Side-chain requirements of a minibinder against a heptose bisphosphate phosphatase

The target, D,D-heptose 1,7-bisphosphate phosphatase from Lentisphaerota, has the sequence: MNKAFFLDRDGVVNVEVDYLSDPGQVVIIPGVPEALKLLKQHGFKTIVVTNQSGVARGMYSEADVLAVHRRIRELLAGDGAEIDDFFYCLHHEKYSGPCNCRKPAPGMLLEAAKKYEIDCPHSVMVGDRLSDIAAGRAAGCGKVYLVKTGYGCEVIRNSDVSGIPVAEDLLDAVRQYLGSPEP

The starting minibinder, of 72 residues, has the sequence: QPPYTPSAQRNDDKIINFAAKELLKRLGLAGKSPELYQAVFARFQPLFRRARRDREAYRALLRELVGDDPDR

Here is the predicted structure of the unmutated complex.
């Protein structure tokens, strides 16, 4: 069984620009390459799980989503870092009907867990929205973190986040987790 | 907000296209006039360009024209 960090994409790995579809707008959040290298050093799989409703809305295509992921990998590789896989949901209930992959549903995390034999109780979900936290918990992740990058500060201002561990960014979340003496 | 670039403009144009089509659909005018679509599109572009100066203004414009947060 493998341990994993499940990562939201926008606002956690790359700077949130809302409905990102052009690879030229990809900017990696400072500290993310270091965080990913620490995770690899400690034997974690790193799995992106992202809602991409822009496809269901007709704003952009699956090819655009894949081009953004290719650019993310290129930029990370330039810093010696990598992501093991990307899972994405192209659906939205209003525009394409119901599905079980769009967060807060756990479908992407469960699919990744099947593919990589992930031990969800010993795995972590990191996101910038409450839907990420809900998806991680529904998948049985043993730990969740809400980061302040992306939409995280707005979520904290506008919601009750008591009972949710908070981190400044992905690197801080990784450092909090690895520094924890916890069963 | 990142500075205005051709890549930023291409990204905004896709959002603007969606917003223009949704507005015309709500007005019962979907697919009725390419000229009307282009006029709405041309009105939205400077709004998005101006809003790019401030992240909160940009998100407010998205809520007004697109109807919800991108990752909801």
């Amino acid at each position: 069984m493998n341990k994993a960090f499940f990562l939201d994409r926008d606002g956690v790995v790359n700077v949130e620009v809302d409905y990102l579809s052009d690879p030229g707008q990809v900017v990696i959040i400072p500290g993310v390459p270091e965080a990913l290298k620490l995770l690899k050093q400690h034997g974690f799989k790193t799995i992106v799980v992202t809602n991409q409703s822009g496809v269901a809305r007709g704003m952009y295509s699956e090819a655009d989503v894949l081009a953004v992921h290719r650019r993310i990998r290129e930029l990370l590789a330039g810093d010696g870092a990598e992501i093991d896989d990307f899972f994405y949901c192209l659906h939205h209930e209003k525009y394409s009907g119901p599905c079980n992959c769009r967060k807060p549903a756990p479908g992407m995390l469960l699919e990744a867990a099947k593919k990589y034999e992930i031990d969800c109780p010993h795995s972590v979900m990191v996101g910038d929205r409450l839907s990420d936290i809900a998806a991680g918990r529904a998948a049985g992740c043993g730990k969740v973190y809400l980061v302040k990058t992306g939409y995280g500060c707005e979520v904290i201002r506008n919601s009750d986040v008591s009972g949710i561990p908070v981190a400044e960014d992905l690197l801080d979340a990784v450092r909090q987790y690895l520094g924890s003496p916890e069963p | 907000q990142p500075p205005y670039t051709p890549s930023a403009q291409r990204n905004d144009d896709k959002i603007i296209n969606f917003a223009a089509k949704e507005l015309l659909k709500r007005l019962g005018l979907a697919g009725k006039s390419p000229e009307l679509y282009q006029a709405v599109f041309a009105r939205f572009q400077p709004l998005f360009r101006r809003a790019r100066r401030d992240r909160e203004a940009y998100r407010a414009l998205l809520r007004e024209l697109v109807g919800d947060d991108p990752d909801r």

The site is formed largely by loops. The target's stretch from Val17 to Gln25 offers backbone groups, two aspartates and the ring of Tyr19, with Arg57, Met59, Tyr95, Arg102 and Arg129 nearby. Helix 1 of the binder hydrogen bonds to this stretch through Ser7 and Asn11 and makes nonpolar contacts through Ile15 and Phe18. Binder helix 3 runs past the target's Asp18, Tyr19, Tyr151 and Glu154 and ends in a short acidic tail. All structures and binding changes described here are computational predictions rather than observations. Each mutant is compared with the template, the best design up to that point.

If P2E, A8S and R72L were made together, binding would probably be severely compromised. The binder's original Pro2 and Ala8 only graze the target's Gln25, and its Arg72 only grazes the target's Arg102. The mutant cannot be placed reliably on the target. Such marginal contacts do not explain the loss, and no single mutation can be blamed.

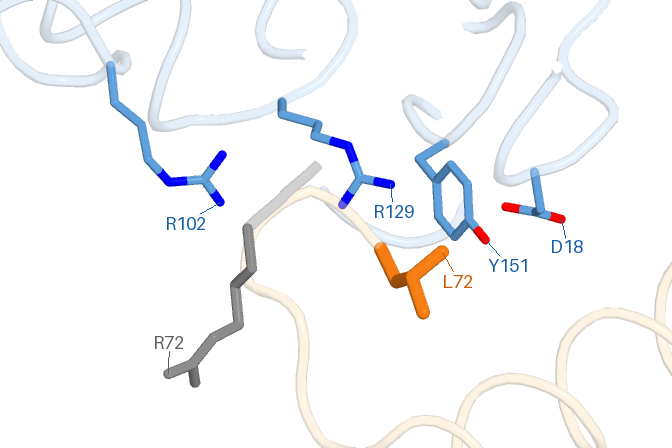
R72L near target Asp18, Arg102, Arg129 and Tyr151, with the mutant laid onto the earlier pose, the old side chain gray, the new one orange and target residues blue. Throughout, dashed lines are the polar contacts of just the one model drawn; the description keeps to bonds found in a majority of the models.

With R72A, predicted binding improves over the template. Where the binder's terminal arginine made only a glancing contact, Ala72 hydrogen bonds through its backbone to the target's Arg102. Binder Ser7, Asn11 and Leu62 also gain contacts with target Gln25, Asp22 and Tyr19, respectively. Removing a long, positive side chain from among the target's arginines plausibly lets the tail settle closer. R72A is carried forward.

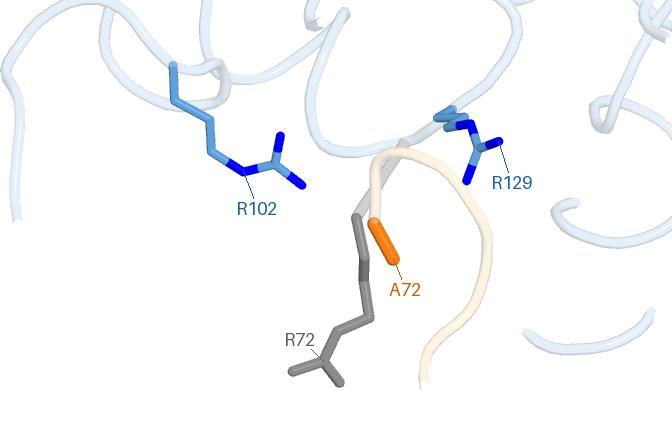
R72A with target Arg102 and Arg129.

For K14R, D69N and P70D together, the prediction is better binding. Binder residue 14 exchanges a salt bridge to target Asp64 for hydrogen bonds to target Ser21. Asp69 is only loosely engaged in the template, whereas Asn69 hydrogen bonds to the target's Asp18, rests on Tyr19 and reaches Arg129 through its backbone. Binder Pro70 lay against target Asp18 and Tyr19; its replacement, Asp70, forms salt bridges with target Arg57 and Arg102 and a hydrogen bond with His92. The tail's Asp71 and Ala72 gain contacts with target Gln52 and Lys103, while binder Val66 loses target Met59. The rearranged tail appears to match the local charges better, although the mutations cannot be credited separately. All three enter the template.

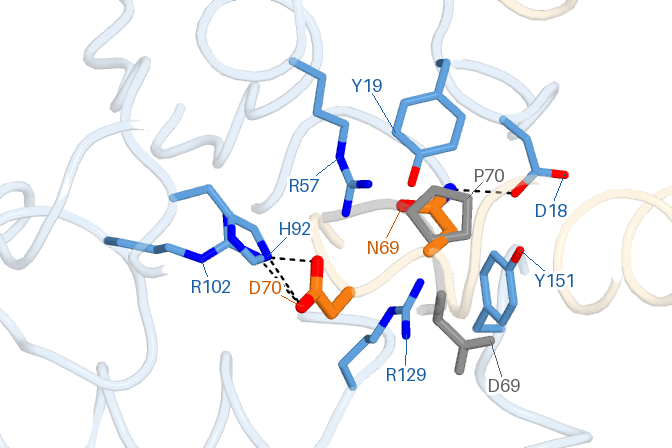
P70D and D69N among target Asp18, Tyr19, Arg57, His92, Arg102 and Arg129, with the old binder laid onto the new pose.

If I15P, V66I and A72R were introduced together, binding would probably be much weaker. In the template, Ile15 covers the target's Tyr19 and Met59, Val66 touches Tyr19, and Ala72 lies against Arg129 with a backbone hydrogen bond to Lys103. No dependable binding mode emerges for the mutant. Proline could disrupt helix 1, and arginine returns positive charge to the tail, but the individual effects are unresolved.

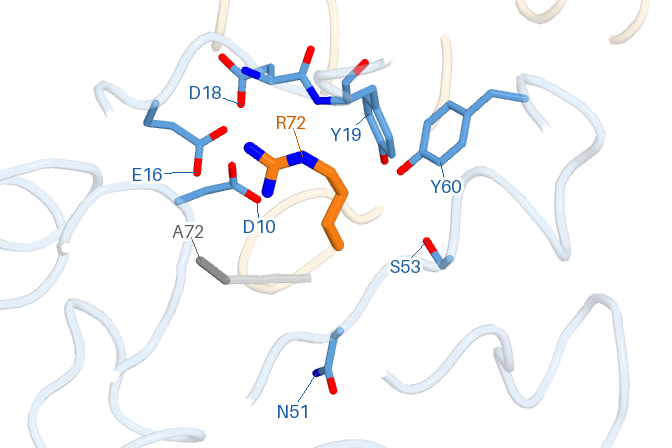
A72R near target Glu16, Asp18, Tyr19, Asn51 and Ser53, with the mutant laid onto the earlier pose.

With N11Q, predicted binding holds steady. The binder's Asn11 hydrogen bonds to the backbone of target Tyr19, Ser21 and Asp22. Gln11 preserves these bonds and adds others to the Asp18 backbone and to Ser21, but binder Ile15 loses its contact with target Met59. Either amide seems able to serve this loop, and the template keeps Asn11.

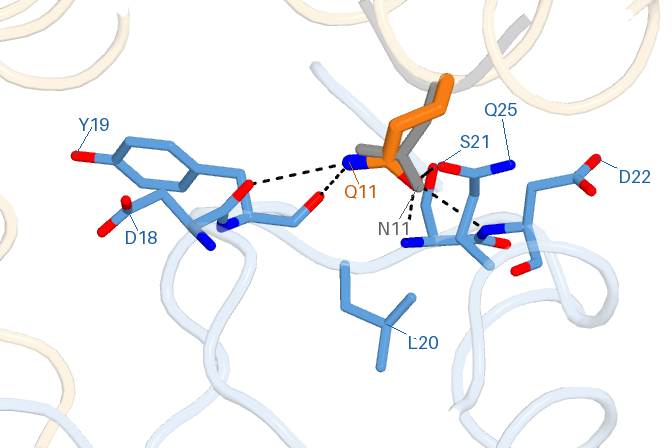
N11Q beside target Asp18, Tyr19, Leu20, Ser21, Asp22 and Gln25.

For F18S, the prediction is far worse binding. The binder's Phe18 sits against the target's Arg57, Met59 and Tyr95, and with serine the model finds no convincing complex. A small hydroxyl side chain presumably cannot replace the broad nonpolar surface that the ring presents to these residues.

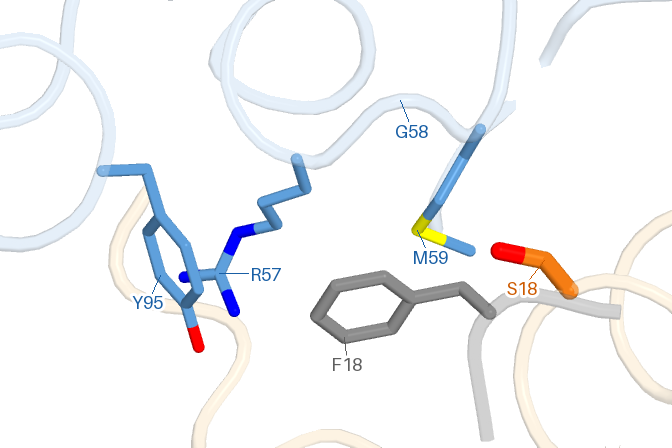
F18S with target Arg57, Gly58, Met59 and Tyr95.

If E22W were made, binding would probably be greatly reduced. The binder's Glu22 only brushes the target's Tyr95, and tryptophan does little more, skimming Lys94 and Tyr95. Binder Asn11 meanwhile loses close contact with target Asp22. The bulky ring may be hard to accommodate at this edge, though the contacts scarcely account for so large an effect.

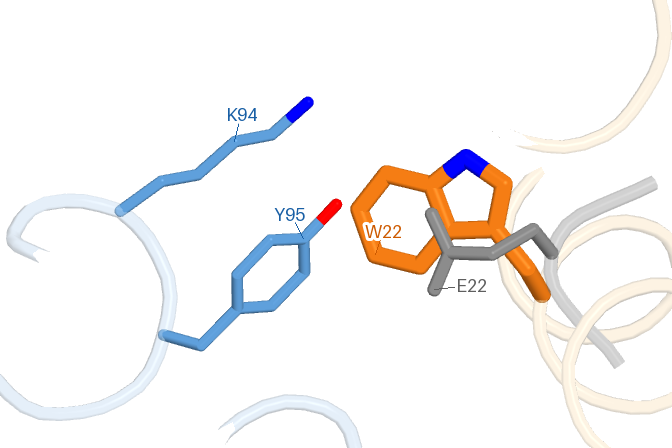
E22W beside target Lys94 and Tyr95.

With T5I, predicted binding deteriorates sharply. The binder's Thr5, in the loop before helix 1, lightly touches the target's Gln25, whereas Ile5 makes no persistent contact. Hydrogen bonds are lost from binder Ser7 and Arg52 to target Gln25, and from binder Asn11 to the target's Tyr19 backbone. Threonine often caps the start of a helix, so its hydroxyl may help to position these neighbors.

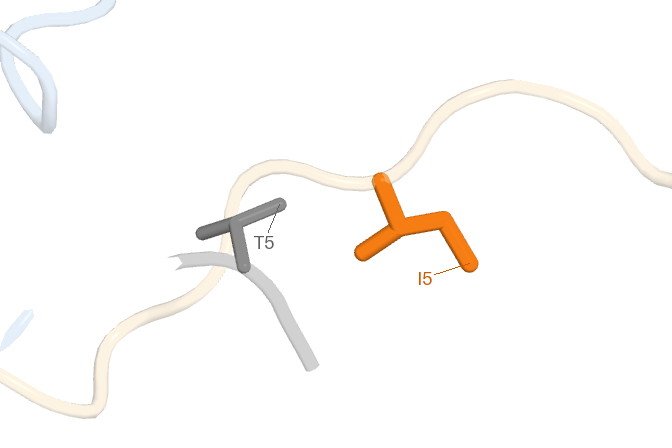
T5I, with the old binder laid onto the new pose and no target residue close enough to be drawn.

For R52D, the prediction is worse binding. Arg52, on binder helix 2, hydrogen bonds to the target's Gln25. Aspartate, which is shorter and cannot donate that bond, has no lasting contact with the target. Contacts from binder Asn11 to target Asp22 and from binder Asp71 to target Gln52 also lapse, suggesting a wider loosening.

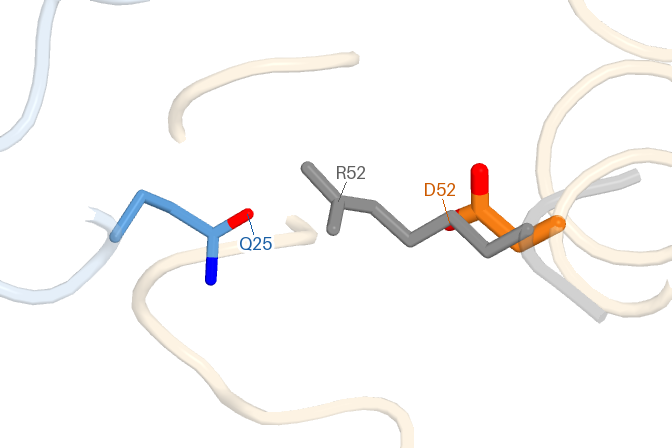
R52D with target Gln25.

If A72L were made, binding would probably be heavily compromised. Leu72 retains alanine's contact with the target's Arg129 and reaches Tyr151, but gives up the backbone hydrogen bond to Lys103. Binder Arg59 gains a hydrogen bond to target Tyr151, yet binder Asn69 loses target Tyr19 and Arg129, and binder Asp71 loses target Gln52. The larger side chain appears to displace the tail. Since alanine is preferred to both leucine and arginine, small size seems to matter here.

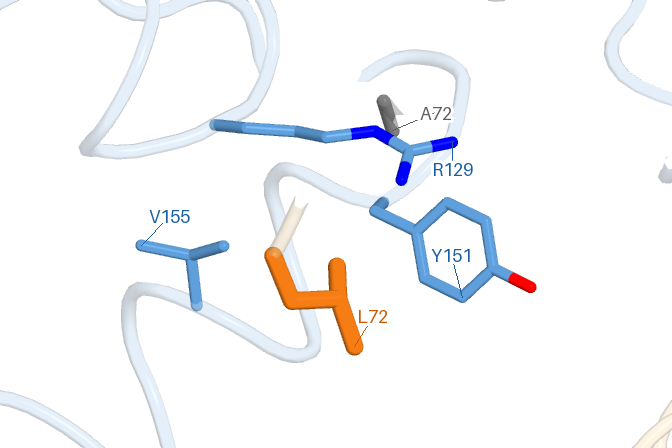
A72L near target Arg129, Tyr151 and Val155, with the old binder laid onto the new pose.

With R14K, E56A and N69D combined, predicted binding falls far below that of the template. Binder Lys14 keeps a hydrogen bond to target Ser21 but lacks arginine's bond to its backbone. Binder residue 56 stays clear of the target in either form. Asp69 abandons the hydrogen bond to target Asp18, bonding instead to Tyr19 and Ser53 and forming salt bridges with Arg57 and Arg102. Elsewhere, binder Ser7 and Arg52 lose hydrogen bonds to target Gln25. The new salt bridges thus do not ensure a better design, although the responsible mutation is not isolated.

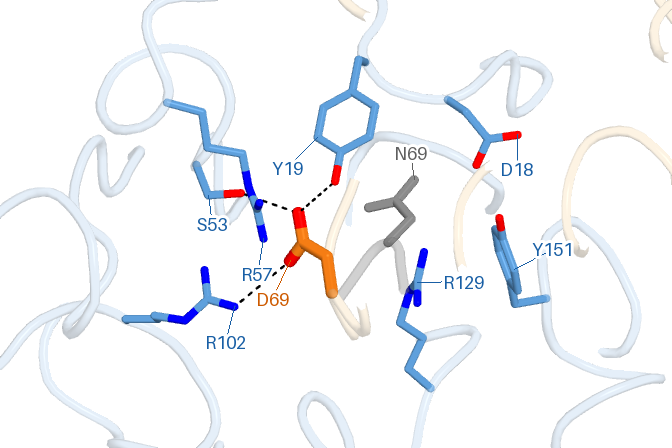
N69D among target Asp18, Tyr19, Ser53, Arg57, Arg102 and Arg129.

For R55I, the prediction is much poorer binding. Arg55, on binder helix 3, lies along the target's Val17 and forms a salt bridge with Asp18. Isoleucine maintains neither interaction, and binder Ser7 and Arg52 lose hydrogen bonds to target Gln25. This acidic part of the target probably calls for arginine's reach and charge.

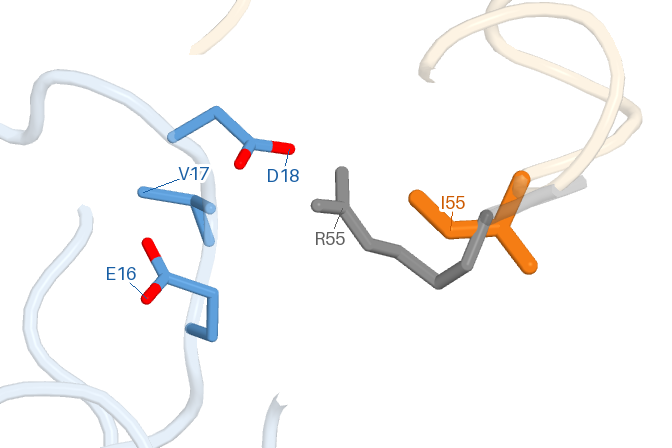
R55I beside target Glu16, Val17 and Asp18.

If D71S were made, binding would probably be drastically weakened. The binder's Asp71 nestles against the target's Asn51, Gln52 and Ser53, hydrogen bonding to Asn51 and Ser53 and forming a salt bridge with Arg102. The serine mutant has no reliably predicted position on the target. A hydroxyl can hydrogen bond, but it lacks the charge that apparently secures the tail in this pocket.

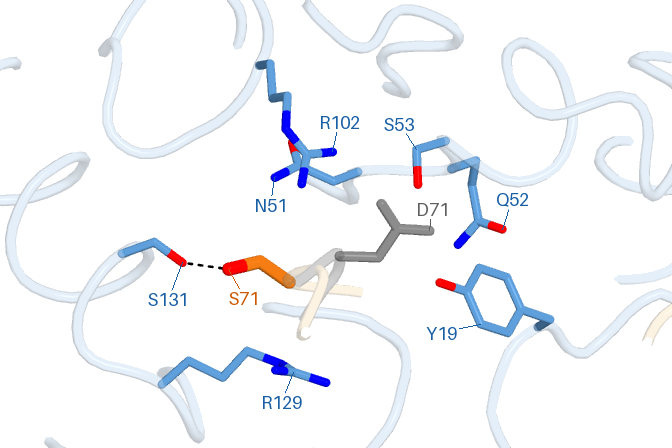
D71S with target Asn51, Gln52, Ser53, Arg102 and Arg129.

With V66I alone, predicted binding improves on the template. Both valine and isoleucine at this position in binder helix 3 rest against the target's Tyr19. The extra carbon may fit the ring more snugly, though no new partner appears to explain the gain. The loss in the earlier mutant containing V66I therefore probably arose from I15P, A72R or their combination with it. Ile66 joins the template.

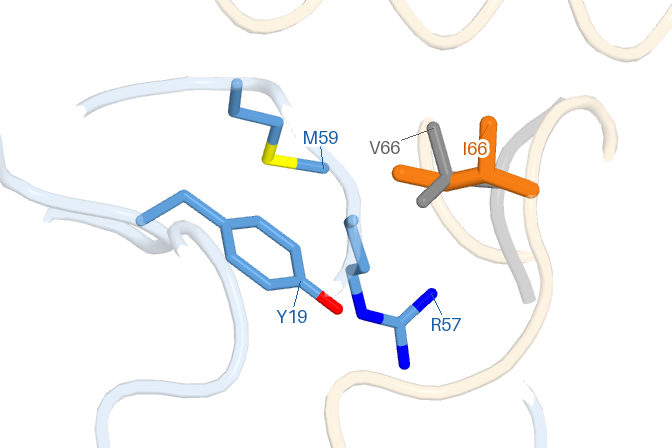
V66I with target Tyr19, Arg57 and Met59.

For D71Q, the prediction is far weaker binding. Binder Gln71 leaves the pocket that aspartate occupies between target Asn51, Ser53 and Arg102, and makes only faint contacts with target Glu16, Asp18, Tyr19 and Arg129. Contacts also shift around binder Ser7, and binder Tyr58 loses target Asp18. With serine also disfavored, the pocket seems to require a carboxylate rather than merely a polar group.

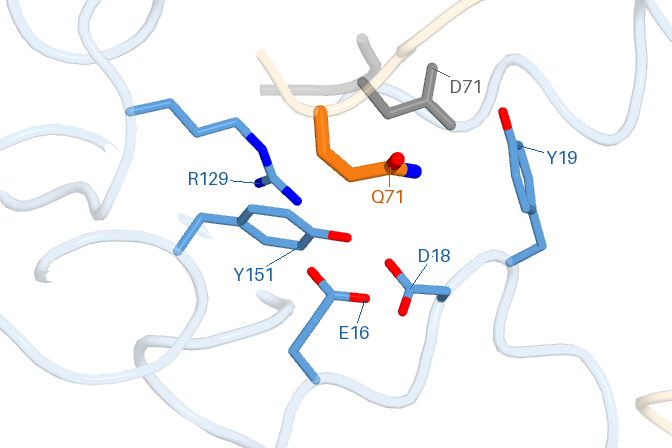
D71Q near target Glu16, Asp18, Tyr19, Arg129 and Tyr151, with the old binder laid onto the new pose.

If E22A were made, binding would probably be essentially untouched. The binder loses the faint contact of Glu22 with target Tyr95, along with the backbone hydrogen bond from Asp71 to target Asn51. Glutamate thus appears dispensable, and the penalty for E22W more likely comes from the added ring than from the missing charge. The template retains Glu22.

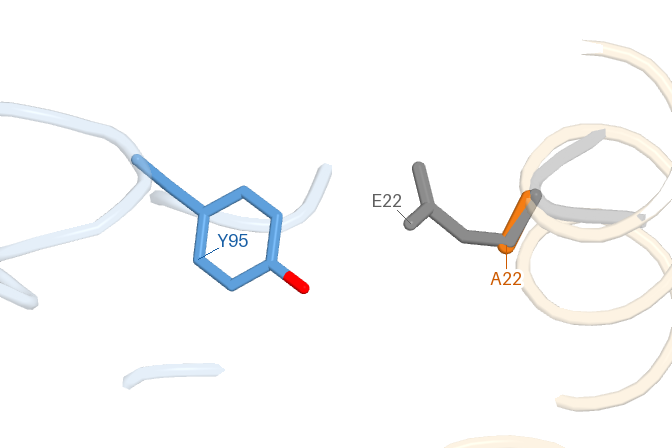
E22A beside target Tyr95.

The best design overall carries K14R, V66I, D69N, P70D and R72A. It is predicted to bind far better than the starting design, and its interface is modelled with confidence. Its sequence is: QPPYTPSAQRNDDRIINFAAKELLKRLGLAGKSPELYQAVFARFQPLFRRARRDREAYRALLRELIGDNDDA

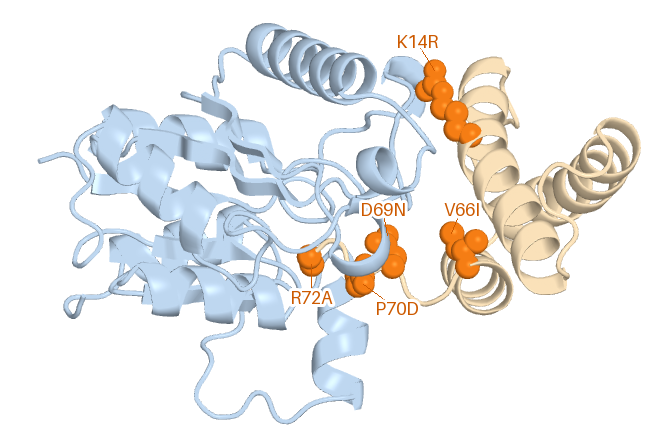
The whole final complex, with the target pale blue, the binder pale orange and side chains that differ from the start shown as orange spheres.

Against this target, the predictions favor a binder that combines polar anchors with close nonpolar contact. The target's loop from Tyr19 to Gln25 is served by the binder's Ser7, Arg10, Arg14 and Arg52, and by an amide at position 11, either asparagine or glutamine. The binder's Phe18 supplies a large ring against target Arg57, Met59 and Tyr95, while Ile15, Leu62 and Ile66 surround target Tyr19. Arginine is preferred to isoleucine at binder position 55, near target Asp18, and binder Arg59 and Arg63 pair with target Glu154.

In the binder's tail, the predictions favor aspartate at position 71, facing target Ser53 and Arg102, and a small residue at position 72. Asn69 and Asp70 complement the surrounding charges, although they and Arg14 are supported only as a group. The changes to avoid in the binder are neutralizing Asp71, reducing Phe18 to a small polar residue, placing bulky side chains at positions 22 or 72, and replacing Thr5 with isoleucine or Arg52 with an acid.